Nanobody side chains at a helical site on valyl-tRNA synthetase

This site on valyl-tRNA synthetase asks a binder to cover a chemically mixed surface. Its helices place valine, isoleucine and alanine among small polar residues and charged glutamates and lysines, so burying the nonpolar parts also takes water away from their polar neighbours. All complexes described here are computed models, and all binding outcomes are predictions rather than measurements.

Target sequence, which may be a single domain of the enzyme: MIKQMTIALMLIAPGVLASQVDDTNNSIVEYATRTAKDYCHPSNTECVIEFSSKITAAFKDGQNDVEHRRMKEKTLSKRYEQRLNVTECVPSDKKYKEICASMVDRLVDSYNRGLNSK

Starting nanobody: EVQLVESGGGLVQPGGSLTLSCAASGFPFNTSWMAWYRQAPGKKRELVAGIIANIFKVYMDSVKGRFTISRDNAKNSVYLQMNSLRAEDTAVYYCATLLVRGPFSKYVWGQGTLVTVSS

Structure prediction before any mutation:
């Protein structure tokens, strides 16, 4: 297991890349990685990778839903949270319920960022 | 359908170099986690290197400075440049990604490419 993230030094700071899809993608990955490090133990690389991927996906789900659905953002957000609670937290062991709720909160926050990114 | 197809494995002498390639299709590639894992006989599969977008790279300690992961989003491909190869690098190398849909995440693996480092 890798104990330390090695960041390839960028010749340019993140977010300086052109105002194209790549800039948006880099910004989301930076947010997702930072959020995952706050949730996971910093040395748990697998947790950081998996959760950052889920945070990124939640953001993209929000972007997609605001473009393709006619429901209000508040309704979309509540539905997304409910699905996550039912699938992730209801079946989880009692000792993990607080950690699971924290995970859902962060995923919903990312989804809301996606809803509001336009 | 998600597909990951590795290439570039082979027999190489200690100190030599190889470049592994992985062609990916069937999923949103540009922001996905792409990684190389390896598995030697009798050992658990272990993460060698991974990349998210073009800005976050992770390497296992024993390959830092020797291996470089990169990606080409235009070609939906990820690469592993392996330099200064050692006998302990002998393994089957797998390209992998993590697919996430709602609450579910699932690793998807290629078939693997064998790297043998031997005199």
């Amino acid at each position: 297991m890798i104990k330390q993230m090695t960041i390839a030094l960028m010749l340019i700071a993140p977010g300086v890349l052109a105002s194209q899809v790549d800039d948006t993608n880099n910004s989301i990955v930076e947010y997702a990685t930072r959020t995952a490090k706050d949730y996971c133990h910093p040395s748990n690389t697998e947790c950081v990778i998996e959760f950052s991927s889920k945070i990124t996906a939640a953001f993209k789900d929000g972007q997609n839903d605001v473009e393709h659905r006619r429901m209000k953002e508040k309704t979309l957000s509540k539905r997304y949270e409910q699905r996550l609670n039912v699938t992730e937290c209801v079946p989880s062991d009692k000792k993990y319920k607080e950690i699971c709720a924290s995970m859902v909160d962060r995923l919903v926050d990312s989804y809301n960022r996606g809803l509001n990114s336009k | 359908e998600v597909q990951l197809v590795e290439s570039g494995g082979g027999l190489v002498q200690p100190g030599g170099s190889l470049t592994l390639s992985c062609a990916a299709s069937g999923f949103p590639f540009n922001t996905s986690w792409m990684a190389w894992y390896r598995q030697a006989p009798g050992k658990k599969r272990e993460l060698v290197a991974g990349i998210i977008a073009n800005i976050f790279k992770v390497y296992m300690d024993s390959v830092k400075g020797r291996f470089t992961i990169s990606r080409d989003n235009a070609k939906n491909s990820v690469y592993l440049q392996m330099n200064s190869l050692r006998a302990e690098d002998t393994a089957v190398y797998y390209c992998a990604t993590l697919l996430v849909r709602g609450p579910f995440s699932k690793y998807v693996w290629g078939q693997g490419t064998l790297v043998t480092v031997s005199s």

Numbering runs sequentially along each chain and follows no antibody scheme. In the starting model, the binder's CDR2 lies against target Asn26, Val29, Glu30, Thr33 and Thr45, while CDR1 meets Asn25, Ile49 and Lys60. CDR3 covers target Glu50, Ser53, Lys54 and Ala57 and reaches Thr87 and Glu88. Each candidate is made from, and compared with, the best design so far, called the baseline. All mutations are in the binder.

Leu98 to Arg, in CDR3, is predicted to reduce binding. The leucine rests against target Glu50, and with arginine the binder has no reliable placement. A salt bridge might look attractive, but the position seems better suited to a compact nonpolar side chain, and leucine stays.

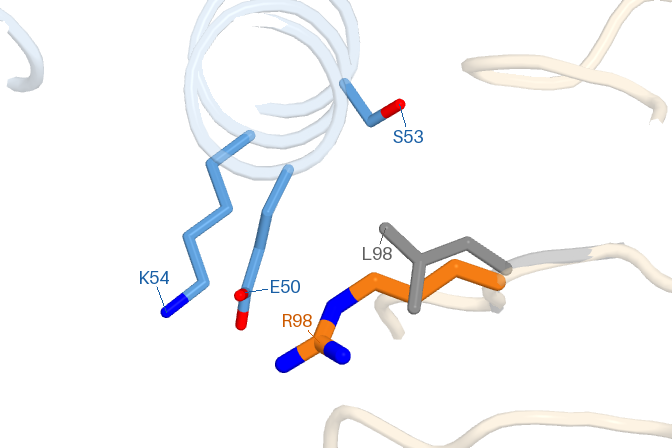
Leu98 to Arg, overlaid on the baseline pose, with the old side chain in gray, the new one in orange, and target Glu50, Ser53 and Lys54 in blue. Here and below, any dashes link polar atoms that lie close in one sampled model; only those that persist from model to model count as bonds in the text.

With Ser105 to Tyr, also in CDR3, the binder's modelled hold is weaker. Serine hydrogen-bonds to target Glu50, whereas the tyrosine candidate yields no trustworthy complex. Tyrosine carries its hydroxyl much farther out on a bulky ring, which probably cannot reproduce that short connection.

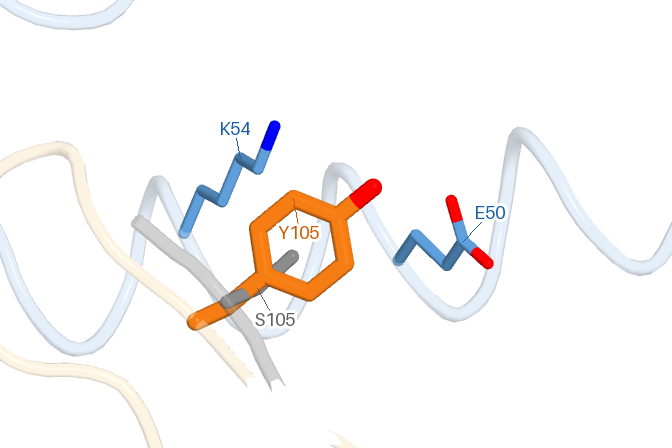
Ser105 to Tyr, with target Glu50 and Lys54.

The expected consequence of Asn30 to Ser, in CDR1, is preserved binding. Asparagine only grazes target Asn25, and serine makes no lasting contact, so there is apparently little to lose. The baseline stays as it is.

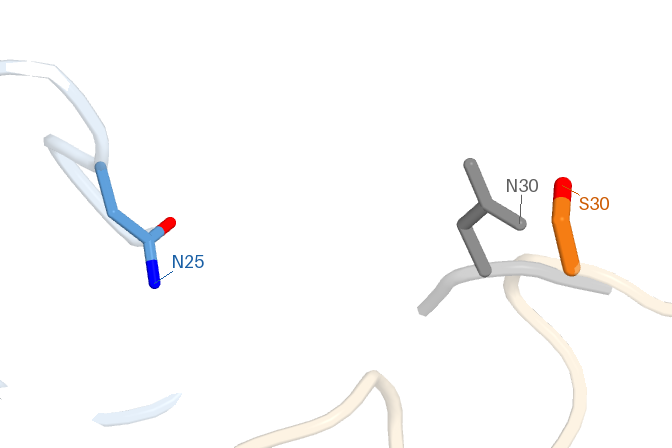
Asn30 to Ser, beside target Asn25.

Tyr107 to Arg, in CDR3, reduces predicted binding. The tyrosine merely brushes target Ile49, yet its replacement leaves the binding geometry uncertain. So light a contact does not explain the loss, though the ring may help support the loop.

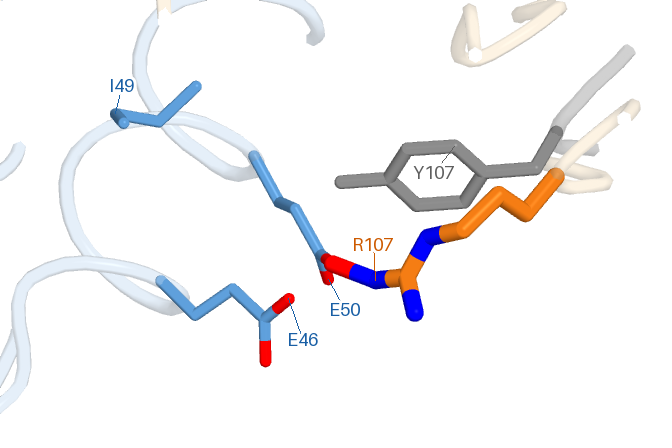
Tyr107 to Arg, with target Glu46, Ile49 and Glu50.

In the Phe56 to Trp candidate, the computed hold is essentially unchanged. This CDR2 phenylalanine lies against target Thr33, and the larger indole keeps that contact while reaching Lys37, Val48 and Ile49. Touching more of the target brings no evident advantage, and the mutation is not kept.

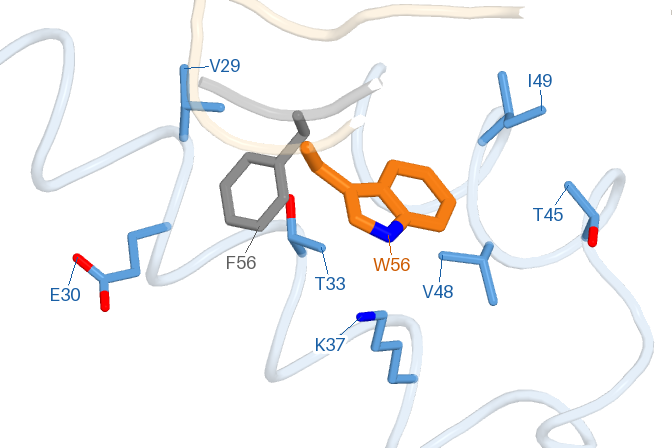
Phe56 to Trp, among target Val29, Glu30, Thr33, Lys37, Thr45, Val48 and Ile49.

The predicted result of Phe56 to Asn is weakened binding. The ring that covers target Thr33 gives way to a small polar amide, and no dependable arrangement emerges. Set beside the tolerated tryptophan, this suggests that the position needs nonpolar surface.

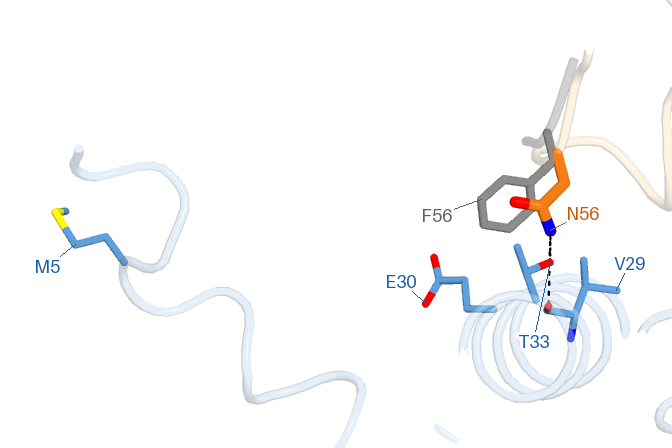
Phe56 to Asn, with target Met5, Val29, Glu30 and Thr33.

Val100 to Thr, in CDR3, lowers the expected affinity. Valine nestles against target Ser53, Lys54 and Ala57, while the threonine candidate cannot be placed with confidence. The two side chains have nearly the same shape, so the likely cost is burying a hydroxyl where a methyl group belongs.

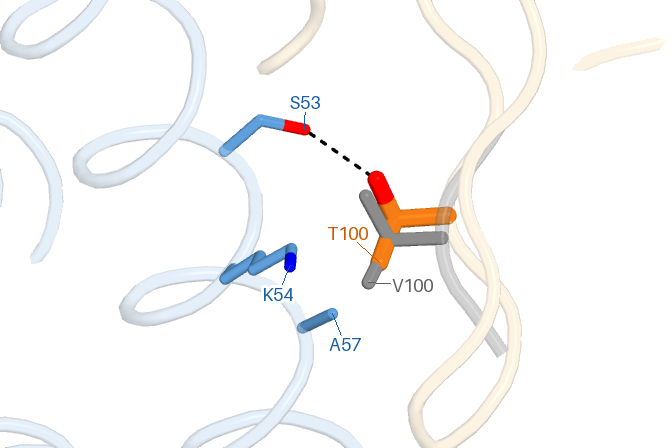
Val100 to Thr, with target Ser53, Lys54 and Ala57.

With Trp33 to Ile in CDR1 and Tyr59 to Met in CDR2, the modelled hold is about the same. Tryptophan contacts target Ile49, and isoleucine touches both Ile49 and Ser53. Methionine skims target Thr45, where tyrosine has no stable contact. The binder also shifts: its Leu47 meets target Thr45 and Glu46, its Tyr107 hydrogen-bonds to Glu50, and its Pro103 leaves Glu88. Gains and losses may cancel, but the effects cannot be separated, and neither mutation is carried forward.

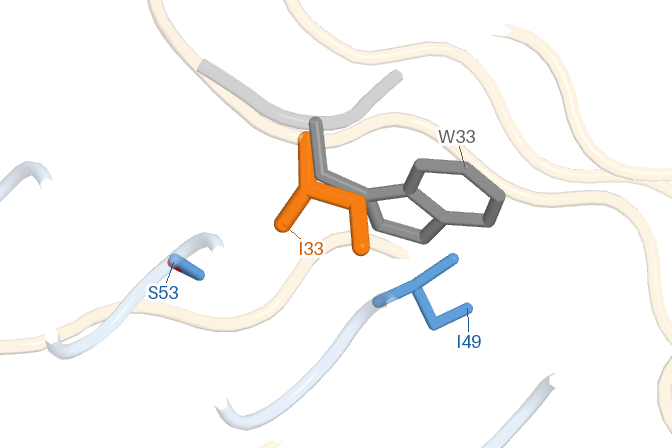
Trp33 to Ile, with target Ile49 and Ser53.

The computed consequence of Val58 to Phe, in CDR2, is weaker binding. Valine sits against target Thr45, and with phenylalanine the model settles on no clear complex. The ring may simply be too large for the space.

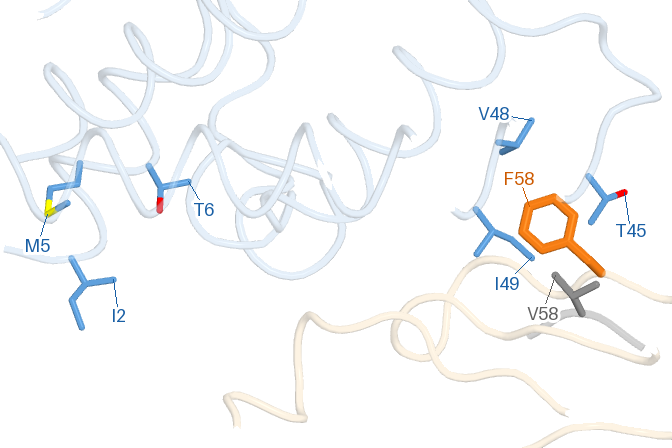
Val58 to Phe, with target Ile2, Met5, Thr6, Thr45, Val48 and Ile49.

Val58 to Asp is predicted to reduce binding. The valine contact with target Thr45 again gives way to an uncertain placement. Bulk is an unlikely cause here; the expense of stripping water from a carboxylate is more plausible. Valine stays.

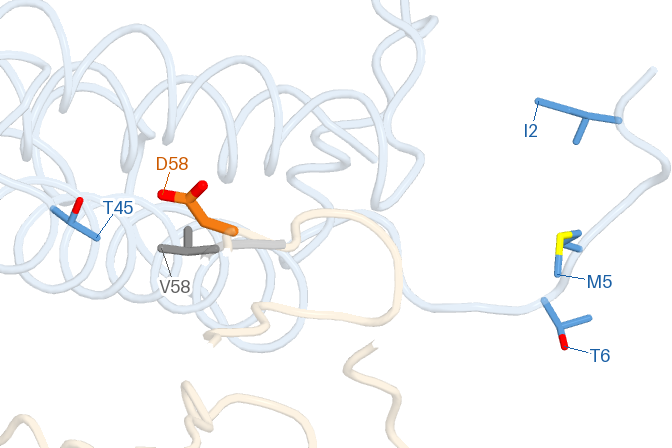
Val58 to Asp, with target Ile2, Met5, Thr6 and Thr45.

With Lys57 to Ile, in CDR2, the predicted hold is stronger. Neither residue makes a persistent contact with the target, so the contacts do not explain the gain. A beta-branched side chain might steady the backbone between binder positions 56 and 58, but that is conjecture. Ile57 joins the baseline.

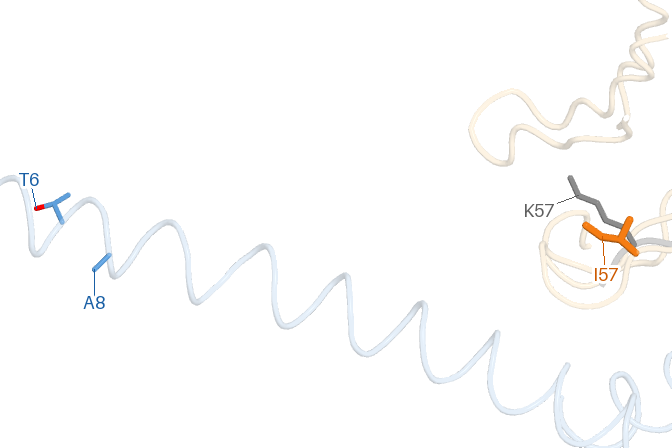
Lys57 to Ile, with target Thr6 and Ala8.

The expected result of Ile52 to Leu together with Ile55 to Val, both in CDR2, is strengthened binding. Position 52 still meets target Val29, and position 55 still meets Asn26, Val29 and Glu30. Elsewhere, binder Thr31 gains contact with target Thr56, and binder Phe56 loses one that the baseline makes with Lys37. Reshaping these aliphatic residues may improve the fit around Val29, though neither can be credited alone. Both are carried forward.

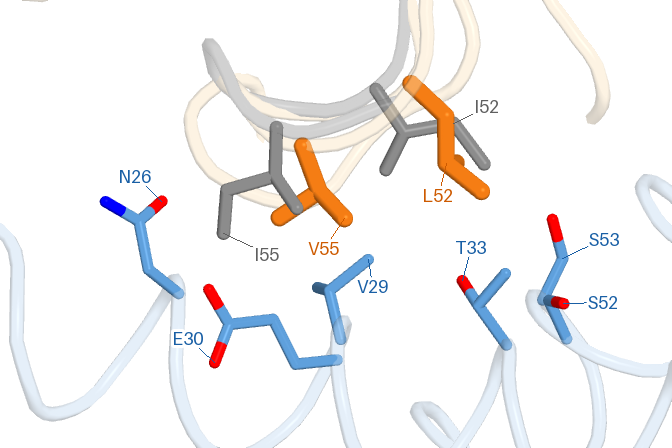
Ile52 to Leu and Ile55 to Val, with target Asn26, Val29, Glu30, Thr33, Ser52 and Ser53.

Val58 to Ile does essentially nothing to predicted binding. In this baseline, valine only grazes target Thr45; isoleucine lightly touches Thr45 and Ile49, and binder Phe104 gains contact with target Thr87. The position seems to accept one extra carbon when branching and nonpolar character are preserved. The baseline keeps valine.

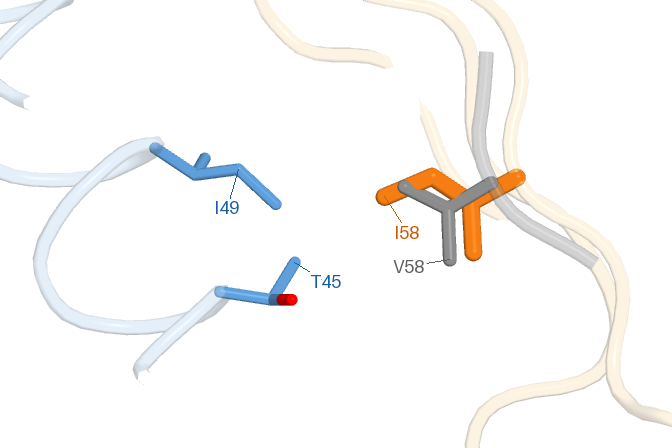
Val58 to Ile, with target Thr45 and Ile49.

In the Trp33 to Val candidate, the computed hold is weaker. Valine retains the contact with target Ile49 and adds Ser53, but the binder moves. Its framework residues Tyr37 and Leu47 meet target Glu46, the tyrosine through a hydrogen bond as well, while its Thr31 leaves Asn25 and Thr56 and its Val55 leaves Asn26. Both candidates with a smaller residue at position 33 shift, which suggests that the indole helps set how the binder sits. Tryptophan stays.

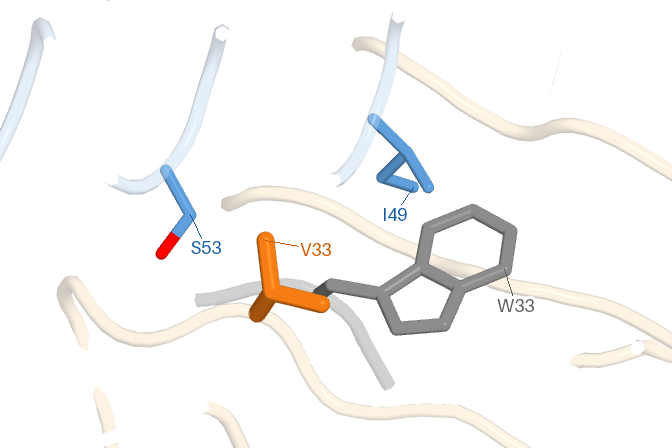
Trp33 to Val, with target Ile49 and Ser53.

The modelled consequence of Phe56 to Tyr is stronger binding. In the current baseline the ring lies against target Val48, and tyrosine does the same, while binder Thr31 gains a hydrogen bond to target Lys60. The added hydroxyl has no evident target partner, so the benefit may be indirect. Tyr56 enters the baseline.

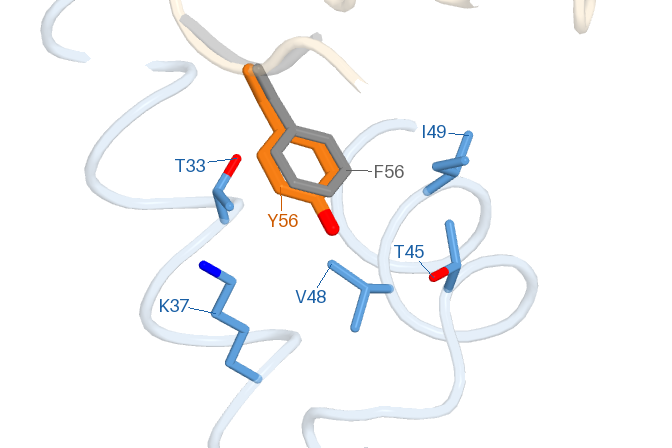
Phe56 to Tyr, with target Thr33, Lys37, Thr45, Val48 and Ile49.

Tyr56 to Asn sharply reduces predicted binding. Without the ring against target Val48, the binder has no convincing position. Asparagine can form hydrogen bonds just as tyrosine can, so the missing nonpolar body is the likelier cause, as it is when asparagine replaces phenylalanine.

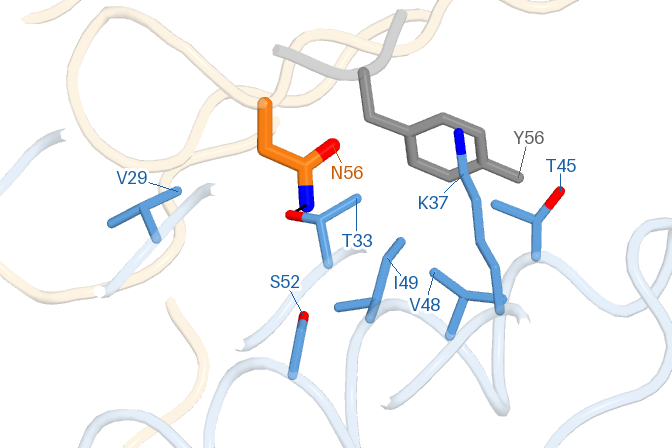
Tyr56 to Asn, among target Val29, Thr33, Lys37, Thr45, Val48, Ile49 and Ser52.

With Leu52 to Asn, the expected hold is far weaker. Asparagine still touches target Val29, as leucine does, although binder Thr31 loses its contact with target Thr56. The two side chains are similar in outline, but an amide pressed against valine probably gives up water without receiving hydrogen bonds in return. Leucine stays.

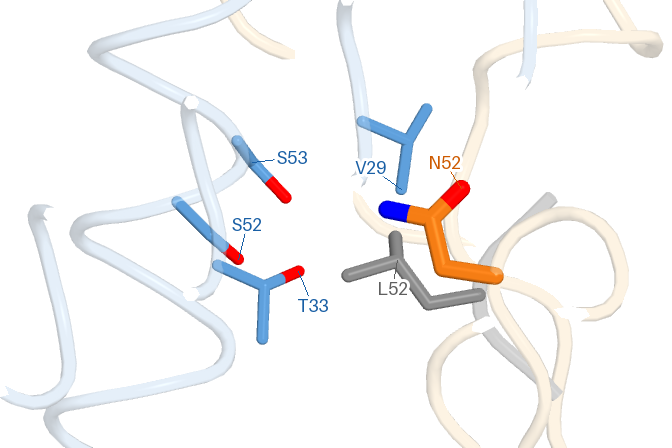
Leu52 to Asn, with target Val29, Thr33, Ser52 and Ser53.

The predicted result of Gly102 to Ser, in CDR3, is preserved binding. Glycine has only a glancing contact with target Lys54, while serine hydrogen-bonds to target Tyr80. That bond may do little more than replace bonds to water, and the mutation is not kept.

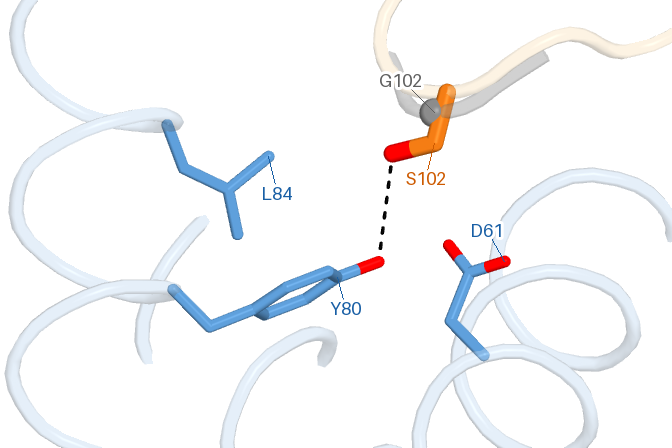
Gly102 to Ser, with target Asp61, Tyr80 and Leu84.

Tyr56 to Leu improves computed binding. Tyrosine rests on target Val48, whereas leucine meets Ile49 and the binder shifts. Binder Leu52 gains contact with target Ser52, and binder Asn54 forms a backbone hydrogen bond with target Asn26. Binder Thr31 gives up a contact with target Val29 and its hydrogen bond to Lys60. A ring thus appears unnecessary, and a branched aliphatic residue may let CDR2 settle more favorably. Leu56 is kept.

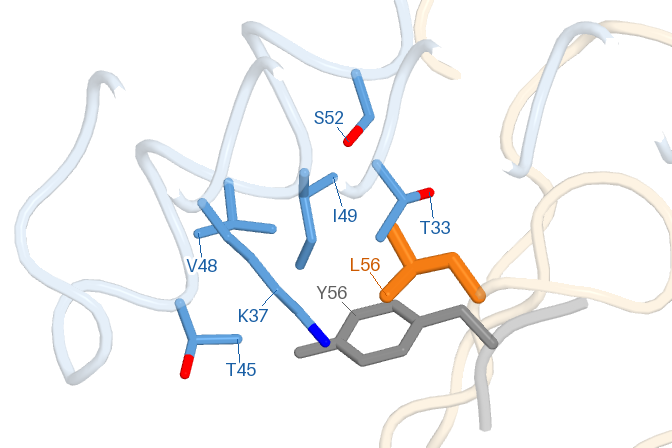
Tyr56 to Leu, with target Thr33, Lys37, Thr45, Val48, Ile49 and Ser52.

This candidate is the best of the series and is predicted to bind far better than the start. It differs by Ile52 to Leu, Ile55 to Val, Phe56 to Leu and Lys57 to Ile, all in CDR2, and its interface is modelled with confidence.

Final nanobody: EVQLVESGGGLVQPGGSLTLSCAASGFPFNTSWMAWYRQAPGKKRELVAGILANVLIVYMDSVKGRFTISRDNAKNSVYLQMNSLRAEDTAVYYCATLLVRGPFSKYVWGQGTLVTVSS

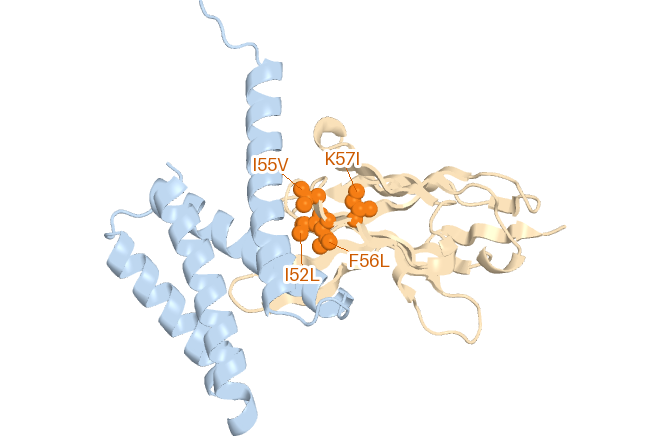
The whole final complex, with the target in pale blue, the binder in pale orange and the side chains that differ from the start as orange spheres.

The predictions favor a largely aliphatic CDR2, with binder Leu52, Ala53 and Val55 gathered around target Val29, Leu56 against Ile49, and Val58 against Thr45. Position 56 needs substantial nonpolar surface, and leucine ranks above the aromatic residues tried. Position 58 suits valine or isoleucine, and position 57 does better with isoleucine than lysine despite lacking a steady contact. In CDR1, Thr31 meets target Asn25 and Thr56, and the bulk of Trp33 against Ile49 appears to help orient the binder.

In CDR3, the models favor keeping Leu98 against target Glu50, Val100 against Ser53, Lys54 and Ala57, the small Ser105 as a hydrogen-bond partner for Glu50, and tyrosine at 107. Binder Pro103, which is never varied, contacts target Thr87 and Glu88 and makes a backbone hydrogen bond with Lys54.

The predictions argue against asparagine at binder positions 52 and 56, threonine at 100, aspartate at 58, arginine at 98 and 107, rings at 58 and 105, and valine at 33. Extra contacts or an added hydrogen bond do not by themselves improve predicted binding. What this surface favors in the models is nonpolar side chains of suitable size and shape, even beside its charged residues.